The target is a DUF1330 domain-containing protein from Noviherbaspirillum pedocola.

Target sequence: MPNAYVVGKISVKDERKWVEYRNQVPATIAPWGGEVVFRGKKASDFAKENPYTDIVVIRFPSIEAAKAWEASPAYQSIIPLRQEAAEVMLTAYQA

Starting antibody Fv, numbered sequentially along each chain: VH: EVQLVESGGGLVQPGGSLRLSCAASGFTFSKYHMHWVRQAPGKGLEWVAYIGTFNGRTSYADSVKGRFTISADTSKNTAYLQMNSLRAEDTAVYYCARMDYVGGGTGYFDYWGQGTLVTVSS VL: DIQMTQSPSSLSASVGDRVTITCRASQSISDFLAWYQQKPGKAPKLLIYSADTLQSGVPSRFSGSRSGTDFTLTISSLQPEDFATYYCQQDLSYPLTFGQGTKVEIK

Predicted complex (target, then binder):
């Protein structure tokens, strides 16, 4: 099965709540085999403007695992905190 | 004080419809998942449905898909369960329950209502 | 769907006994397991969440543990008020599922 990658593009609204949210994410992805493989800040836009300043990439062993994670009780329950903390575009890609 | 109060239960014929309400107080309703869990007389607990009050996301048990609809009105702090095409096996006490997400978002029910009885009898 | 198999279905015990109830998940659920107590005519009450964490206000005679997909609720010294039915519930994924229950009767 090819890996899947969940890409989060992030603009933080509340730094304290963002830290609180981010600290809870590892426990939600672990049961599904998820692993954060990249975090970064935008340095430049080379083509078309990306309005987000930060990125995270989470690798899952399959697209099915990524979808199950996103739908899980554990992840869904921290979405209110995420919404208060940041504007987030969250997209799954299959390798 | 967290309180959940169910209402709308009663006696209904097979094929009929009923709407249950769960009035919530004592917490920020828009920050929680709300669930319905039912228990047939003398039987165990069966999860029925949930709604994320903040995003409208829902999921249903296979036994009720296509017949039941969960909804929420955040201006009234109330969750609803619309039950259509009722069957005898839907006879149960229906509880509403709050799912706690504090402490990493584990999905356990820390507060339950007292339940409302639905009887589906021919 | 994740099935939860609970045993025993019922038991009788004396005040002061150590009581053990088990619940087996049909697949790995990590620590995403809760235990509830339900007395006749009442709503369920949360005892333990995350497999082994005691809910606030629950007596310390209750404890939970996990070994792989096997989960255990222990009452170290049974009290008369512990007459109830106990349910496990997985919260890893939808649909949420409960064990069939264990009725504890006091001799």
């Amino acid at each position: 099965m090819p890996n899947a990658y969940v890409v989060g593009k992030i603009s933080v609204k509340d730094e304290r709540k963002w830290v609180e949210y981010r600290n809870q994410v590892p426990a939600t992805i672990a049961p599904w085999g998820g692993e954060v493989v990249f975090r970064g800040k935008k340095a430049s836009d080379f083509a078309k403007e990306n309005p987000y300043t930060d990125i995270v990439v989470i690798r899952f062993p399959s697209i099915e695992a990524a979808k199950a994670w996103e739908a899980s009780p554990a992840y869904q329950s921290i979405i209110p905190l995420r919404q208060e903390a940041a504007e987030v575009m969250l997209t799954a890609y299959q390798a | 004080e967290v309180q959940l109060v169910e209402s709308g239960g009663g006696l209904v014929q097979p094929g009929g419809s009923l709407r249950l309400s769960c009035a919530a107080s004592g917490f920020t309703f828009s920050k929680y998942h709300m669930h319905w869990v039912r228990q047939a007389p003398g039987k165990g607990l069966e999860w029925v449905a949930y709604i994320g009050t903040f995003n409208g996301r829902t999921s249903y048990a296979d036994s009720v898909k296509g017949r039941f609809t969960i909804s929420a009105d955040t201006s009234k702090n109330t969750a609803y369960l619309q039950m259509n095409s009722l069957r005898a096996e839907d006879t149960a006490v229906y509880y509403c329950a709050r799912m706690d997400y504090v402490g990493g978002g584990t999905g356990y029910f820390d507060y339950w209502g007292q339940g409302t009885l639905v009887t589906v009898s021919s | 769907d994740i099935q939860m198999t609970q045993s025993p279905s019922s038991l009788s015990a004396s005040v002061g006994d150590r009581v053990t109830i088990t619940c087996r998940a049909s697949q790995s659920i990590s620590d995403f397991l809760a235990w509830y107590q339900q007395k006749p005519g009442k709503a369920p009450k949360l005892l333990i969440y995350s497999a082994d964490t005691l809910q606030s206000g629950v007596p310390s005679r209750f404890s939970g543990s996990r070994s792989g997909t096997d989960f255990t609720l222990t009452i170290s010294s049974l009290q008369p008020e512990d007459f109830a039915t106990y349910y496990c519930q997985q919260d890893l994924s939808y649909p949420l599922t409960f064990g069939q229950g264990t009725k504890v009767e006091i001799k």

All structures and binding outcomes here are predictions from modeled interfaces, not measurements.

The first mutant combined heavy-chain R57K with light-chain Y94I. The arginine had formed a salt bridge with target E70 and rested against A71, while the tyrosine lay on target P73. Computed binding went down sharply, and the starting antibody remained the working design. The mutant could not be placed reliably on the target. Lysine keeps the charge but lacks arginine's branched hydrogen-bonding tip, and isoleucine has no ring, so either change could have been responsible.

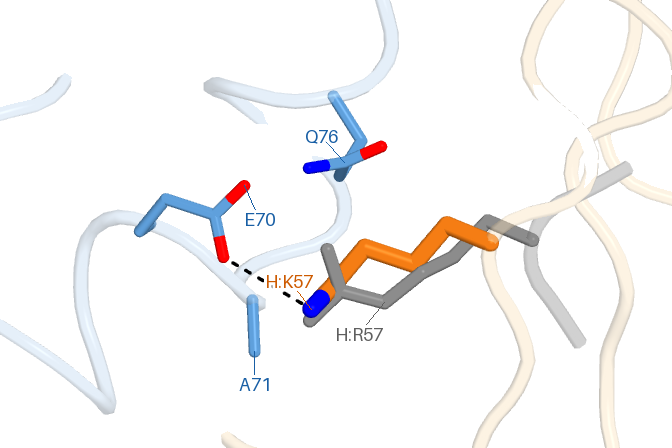
Heavy-chain R57K near target E70, A71 and Q76, with the old side chain gray, the new one orange and target residues blue. Only one of the repeated predictions is pictured each time, with dashes for its possible hydrogen bonds; only those that persist from model to model count as bonds in the text.

Light-chain Y94R changed only the tyrosine that covered target P73. The result was a far poorer predicted binder, with no dependable bound structure. An aromatic face fits well against a proline ring, and a flexible, charged arginine probably could not reproduce that fit.

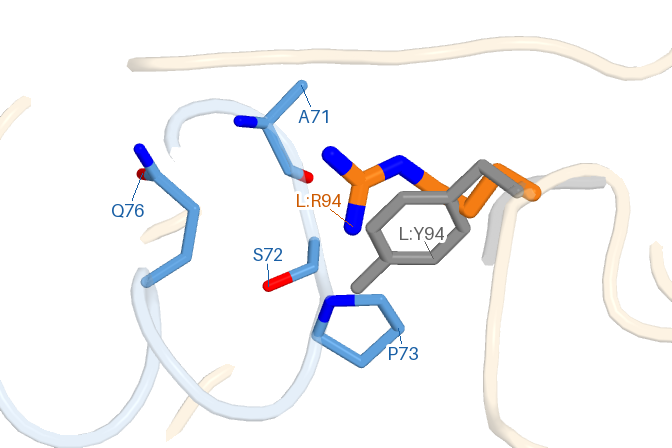
Light-chain Y94R, overlaid on the earlier design's pose, with target A71, S72, P73 and Q76.

Light-chain S30Y replaced a CDR-L1 serine that had no consistent contact with the target. Predicted binding was stronger, and this mutant became the working design. The new tyrosine lay against target P31, although light-chain F32 lost its contact with target A74. The larger side chain likely covered proline surface that serine could not reach.

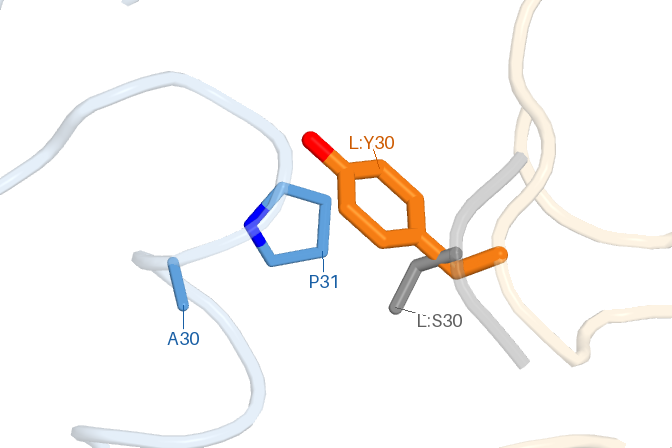
Light-chain S30Y beside target A30 and P31.

Heavy-chain K31N and light-chain F32D came next, altering the lysine paired with target E84 and the phenylalanine on target P31. Together they were predicted to be very damaging, and the model gave no trustworthy arrangement of the complex. Losing the salt bridge and bringing a carboxylate up to a nonpolar patch were both plausible causes.

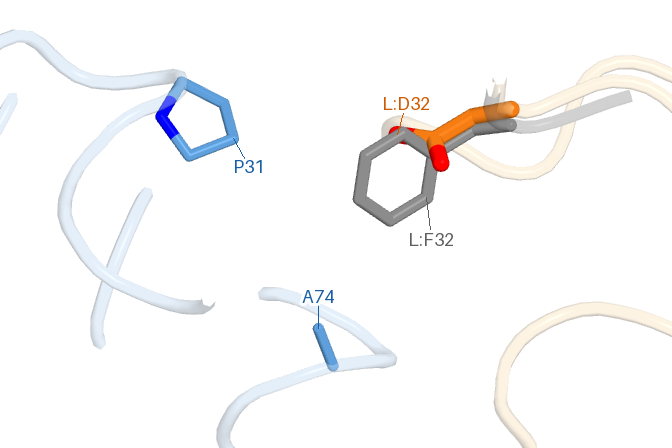
Light-chain F32D, overlaid on the earlier design's pose, with target P31 and A74.

Another mutant joined heavy-chain F54Y to light-chain F32L. The first phenylalanine had contacted target I79 and P80, and the second target P31. Predicted binding was much weaker, and the new contacts could not be established. Tyrosine preserves a ring whereas leucine removes one, which made F32L the likelier cause, though neither mutation was tested alone.

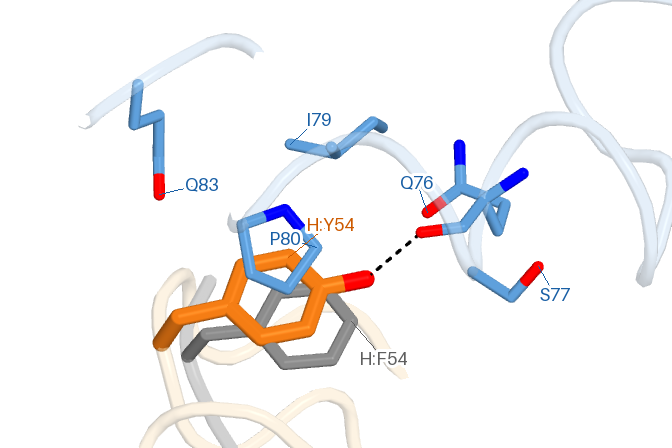
Heavy-chain F54Y with target Q76, S77, I79, P80 and Q83.

Heavy-chain F54L with light-chain Y30V put aliphatic side chains in place of the rings on target I79 and P80 and on target P31, respectively. Computed binding fell steeply. The leucine held on to P80 but not I79, and the valine only grazed P31. Valine was probably too short to cover the proline, although this pair alone could not show how the loss was divided.

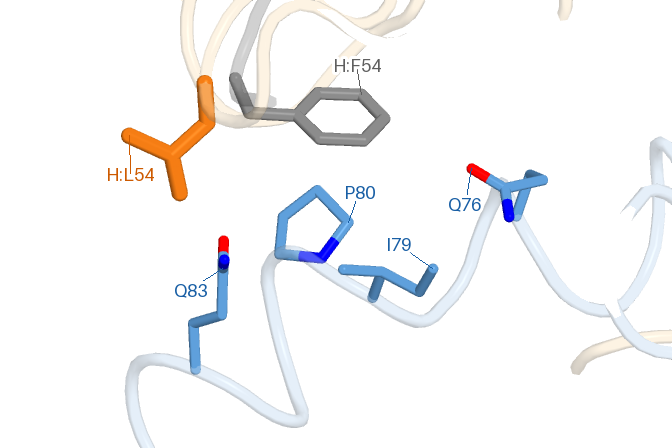
Heavy-chain F54L with target Q76, I79, P80 and Q83.

Light-chain Y30R/D91Y changed the tyrosine on target P31 and a CDR-L3 aspartate that only brushed target P73. This was a much poorer predicted binder. The arginine lay along target A30 and P31, and the new tyrosine still hardly met P73. The antibody also shifted, separating heavy-chain Y101 from target P73 and light-chain F32 from target P31. Extra bulk at light-chain position 91 may have disturbed the neighboring loops, but the arginine could also have contributed.

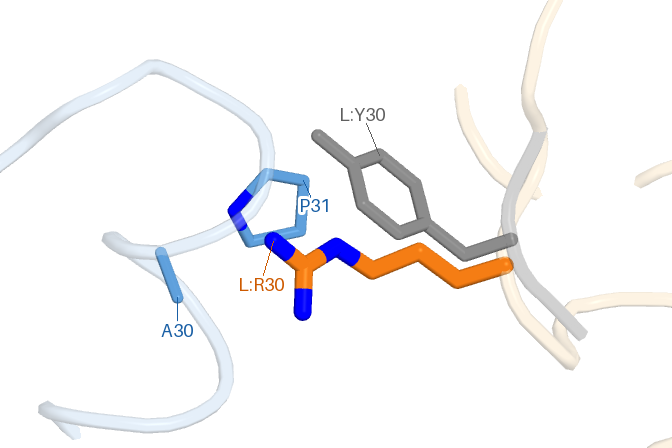
Light-chain Y30R beside target A30 and P31.

Light-chain Y94L exchanged the CDR-L3 tyrosine on target P73 for leucine. It was predicted to weaken binding severely, and no bound orientation could be assigned with confidence. Since leucine, like arginine, could not stand in for tyrosine, hydrophobicity alone seemed insufficient. The position probably depended on the reach or flat face of the tyrosine.

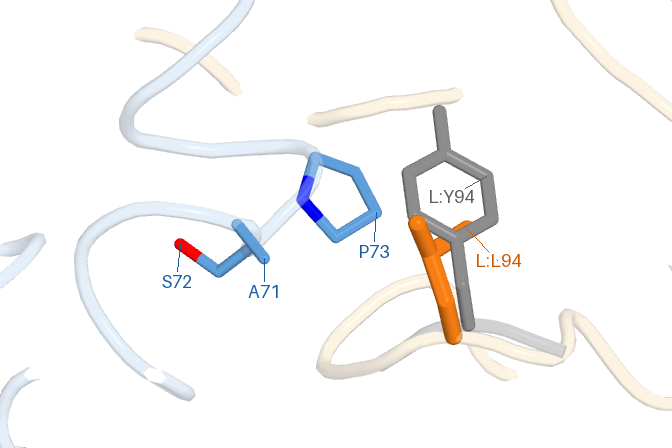
Light-chain Y94L with target A71, S72 and P73.

Heavy-chain F54P was paired with light-chain S93Y, changing the CDR-H2 ring on target I79 and P80 and the small CDR-L3 residue against target W32. Computed binding dropped a long way, leaving the geometry of the complex uncertain. Proline may have distorted its loop as well as removing the ring, and tyrosine may have been too large for the space beside W32.

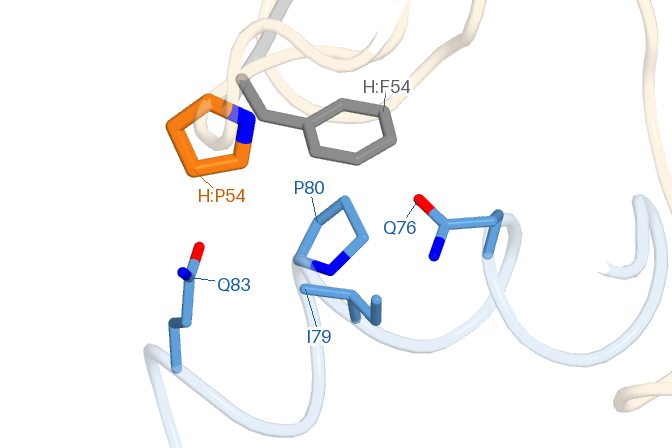
Heavy-chain F54P with target Q76, I79, P80 and Q83.

Heavy-chain G105S and light-chain Y30F modified a CDR-H3 glycine at the edge of target A74 and the tyrosine on target P31. Predicted binding was about the same, and neither mutation was carried forward. The serine remained at the margin of A74, the phenylalanine still covered P31, and heavy-chain Y101 gained a contact with target A74. This suggested that the ring at light-chain position 30 mattered more than its hydroxyl.

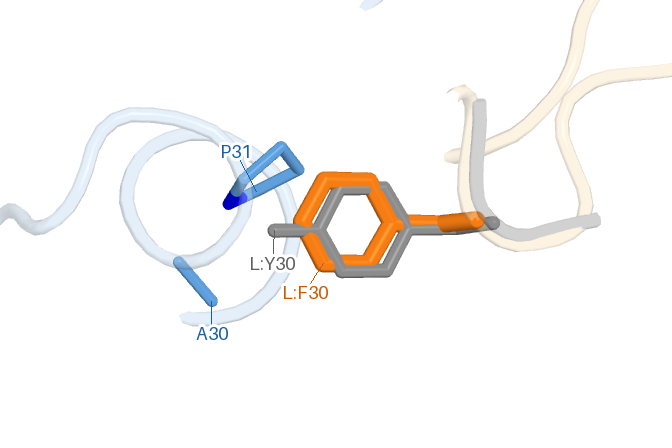
Light-chain Y30F beside target A30 and P31.

The next mutant carried heavy-chain Y101F and light-chain S93A. The CDR-H3 tyrosine had touched target P73 and S77, and the serine target W32. Computed binding went up, and both mutations entered the working design. The phenylalanine kept P73 and S77 and added target A74, while the alanine stayed against W32. Each mutation removed a hydroxyl, which may have lowered the cost of burial against this largely nonpolar surface.

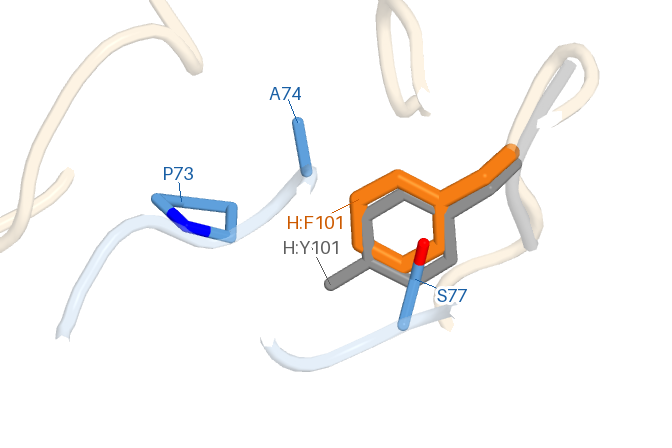
Heavy-chain Y101F with target P73, A74 and S77.

Light-chain L92F enlarged a leucine that contacted both P31 and W32 of the target. The mutation was predicted to be highly damaging, and modeling did not settle on a reliable complex. The branched leucine probably fitted a confined space that a broader, more rigid ring could not occupy, so an aromatic residue did not suit every position near a proline.

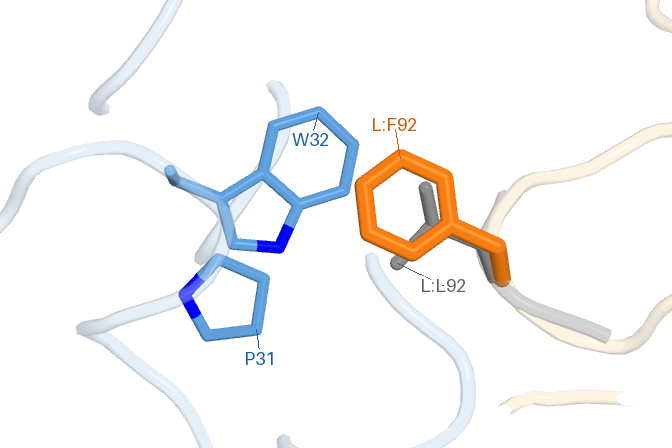
Light-chain L92F with target P31 and W32.

Heavy-chain K31N was then combined with light-chain D91L, replacing the salt-bridge partner of target E84 and the aspartate at the fringe of target P73. Predicted binding was far weaker. The asparagine lost the bridge and only skimmed target P80, and the leucine made no more of P73 than aspartate had. The missing charge pair was a likely cause, consistent with the earlier K31N mutant, but light-chain D91 may also have supported the shape of its loop.

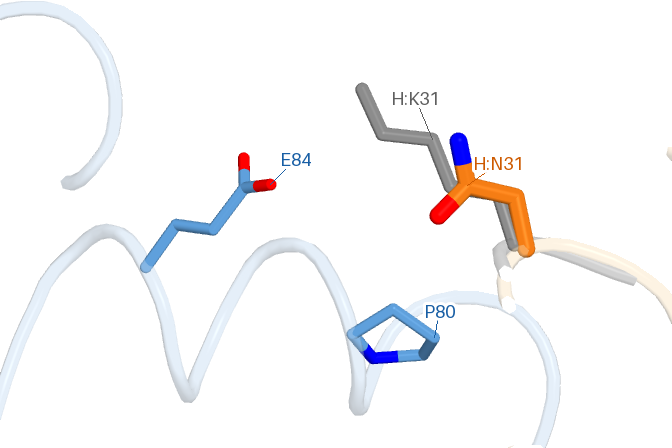
Heavy-chain K31N with target P80 and E84.

Light-chain A93S restored serine where alanine sat against target W32. Computed binding was essentially unchanged, and the working design kept alanine. Serine made the same contact, while heavy-chain R57 slipped away from target A71 at no evident cost. With either small residue acceptable here, the earlier gain from the two hydroxyl removals probably came mainly from heavy-chain Y101F.

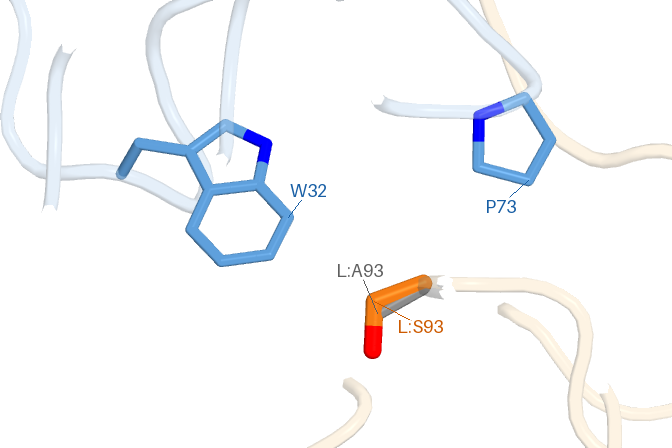
Light-chain A93S with target W32 and P73.

Light-chain D91V/L92W altered two neighbors, the aspartate just reaching target P73 and the leucine on target P31 and W32. The pair was predicted to weaken binding greatly and yielded no credible placement on the target. Crowding by tryptophan would agree with the L92F result, although the loss of the aspartate could have added to the damage.

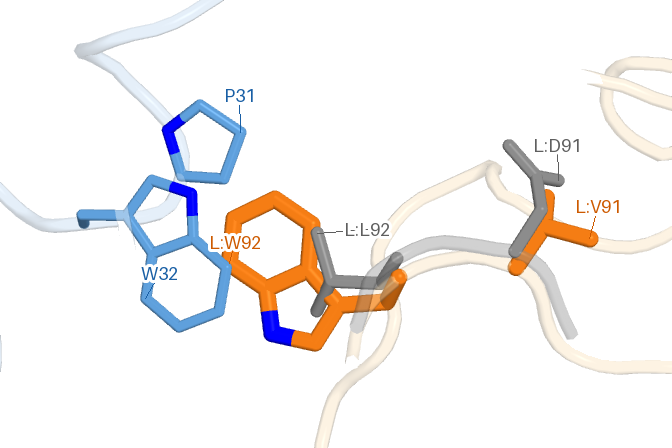
Light-chain D91V/L92W, overlaid on the earlier design's pose, with target P31 and W32.

Heavy-chain F54L was next made alone, removing the ring that spanned target I79 and P80. It was predicted to be tolerated, with no clear gain or loss, and was not adopted. Leucine retained P80 and heavy-chain N55 picked up I79, possibly compensating, while heavy-chain R57 lost its contact with target A71. Although the working design had changed in the meantime, this pointed to light-chain Y30V as the main problem in the earlier mutant containing F54L.

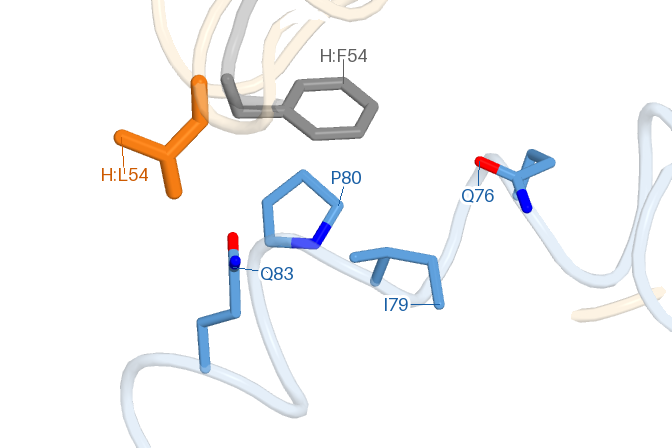
Heavy-chain F54L beside target Q76, I79, P80 and Q83.

Heavy-chain H33T/F54Y changed a CDR-H1 histidine, which lay against target Q76 and hydrogen-bonded to its backbone, along with the phenylalanine on target I79 and P80. This mutant was a better predicted binder and became the working design. The threonine had no persistent target contact, but the tyrosine kept I79 and P80 and took over the hydrogen bonding to the Q76 backbone. Heavy-chain R57 again lost target A71. The smaller threonine may have made room for the tyrosine hydroxyl, though neither mutation could be credited separately. The result also added to the suspicion that light-chain F32L had harmed the earlier F54Y mutant.

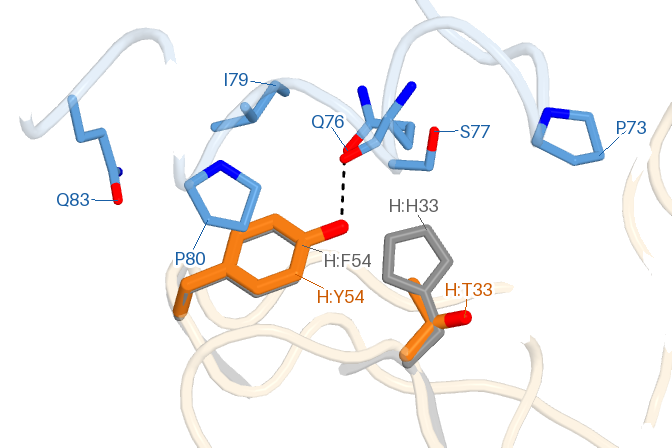
Heavy-chain H33T/F54Y with target P73, Q76, S77, I79, P80 and Q83.

Heavy-chain G103R put a long, charged side chain on a CDR-H3 glycine that lightly touched target Q24. Predicted binding held about level, so the glycine stayed. The arginine did lie against Q24, but the added contact brought no clear benefit, perhaps because restraining a flexible side chain offset it.

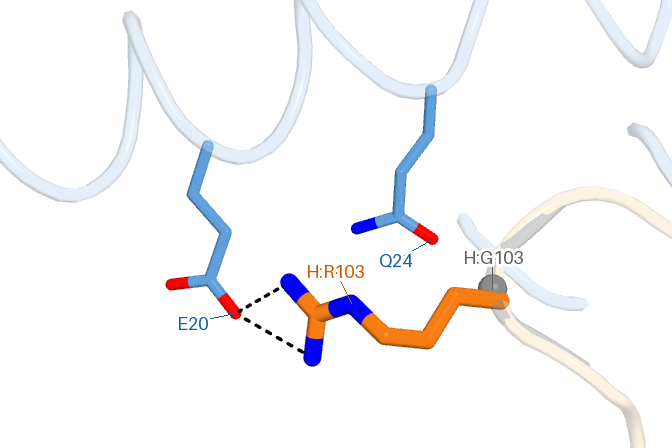
Heavy-chain G103R with target E20 and Q24.

The best design overall carried heavy-chain H33T/F54Y/Y101F and light-chain S30Y/S93A. Its predicted binding was far stronger than that of the starting antibody, and its interface was modeled with confidence.

Final sequence: VH: EVQLVESGGGLVQPGGSLRLSCAASGFTFSKYTMHWVRQAPGKGLEWVAYIGTYNGRTSYADSVKGRFTISADTSKNTAYLQMNSLRAEDTAVYYCARMDFVGGGTGYFDYWGQGTLVTVSS VL: DIQMTQSPSSLSASVGDRVTITCRASQSIYDFLAWYQQKPGKAPKLLIYSADTLQSGVPSRFSGSRSGTDFTLTISSLQPEDFATYYCQQDLAYPLTFGQGTKVEIK

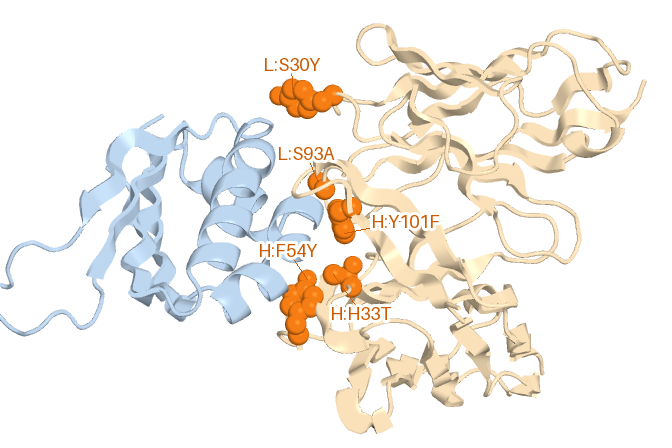
The whole final complex, with the target pale blue, the binder pale orange and the side chains that differ from the start as orange spheres.

For this target, the predictions favored aromatic rings over three prolines. Target P31 was covered by light-chain Y30 and F32, target P73 by light-chain Y94 and heavy-chain F101, and target P80, along with I79, by heavy-chain Y54. Hydroxyls had to be judged site by site. Light-chain Y30 hydrogen-bonded to the target P31 backbone in the final model, yet phenylalanine had served about as well. Heavy-chain position 101 appeared to prefer phenylalanine. Heavy-chain position 54 tolerated leucine but did best as a tyrosine bonded to the target Q76 backbone, with threonine at heavy-chain position 33. Beside target W32, the models favored modest size, with leucine at light-chain position 92 and alanine or serine at 93.

Around this nonpolar center, the favored design kept salt bridges from heavy-chain K31 to target E84 and from heavy-chain R57 to target E70. It also had hydrogen bonds from heavy-chain N55 to target Q76 and from the heavy-chain G104 backbone to target Q24.

The predictions argued most directly against replacing light-chain Y94 with a nonaromatic residue or enlarging light-chain L92 to an aromatic one. Mutants that changed heavy-chain K31 or R57, changed light-chain F32 or D91, put valine or arginine at light-chain position 30, or combined heavy-chain F54P with light-chain S93Y were also much poorer predicted binders. Those mutations were only seen in pairs, so the case against each one is less certain.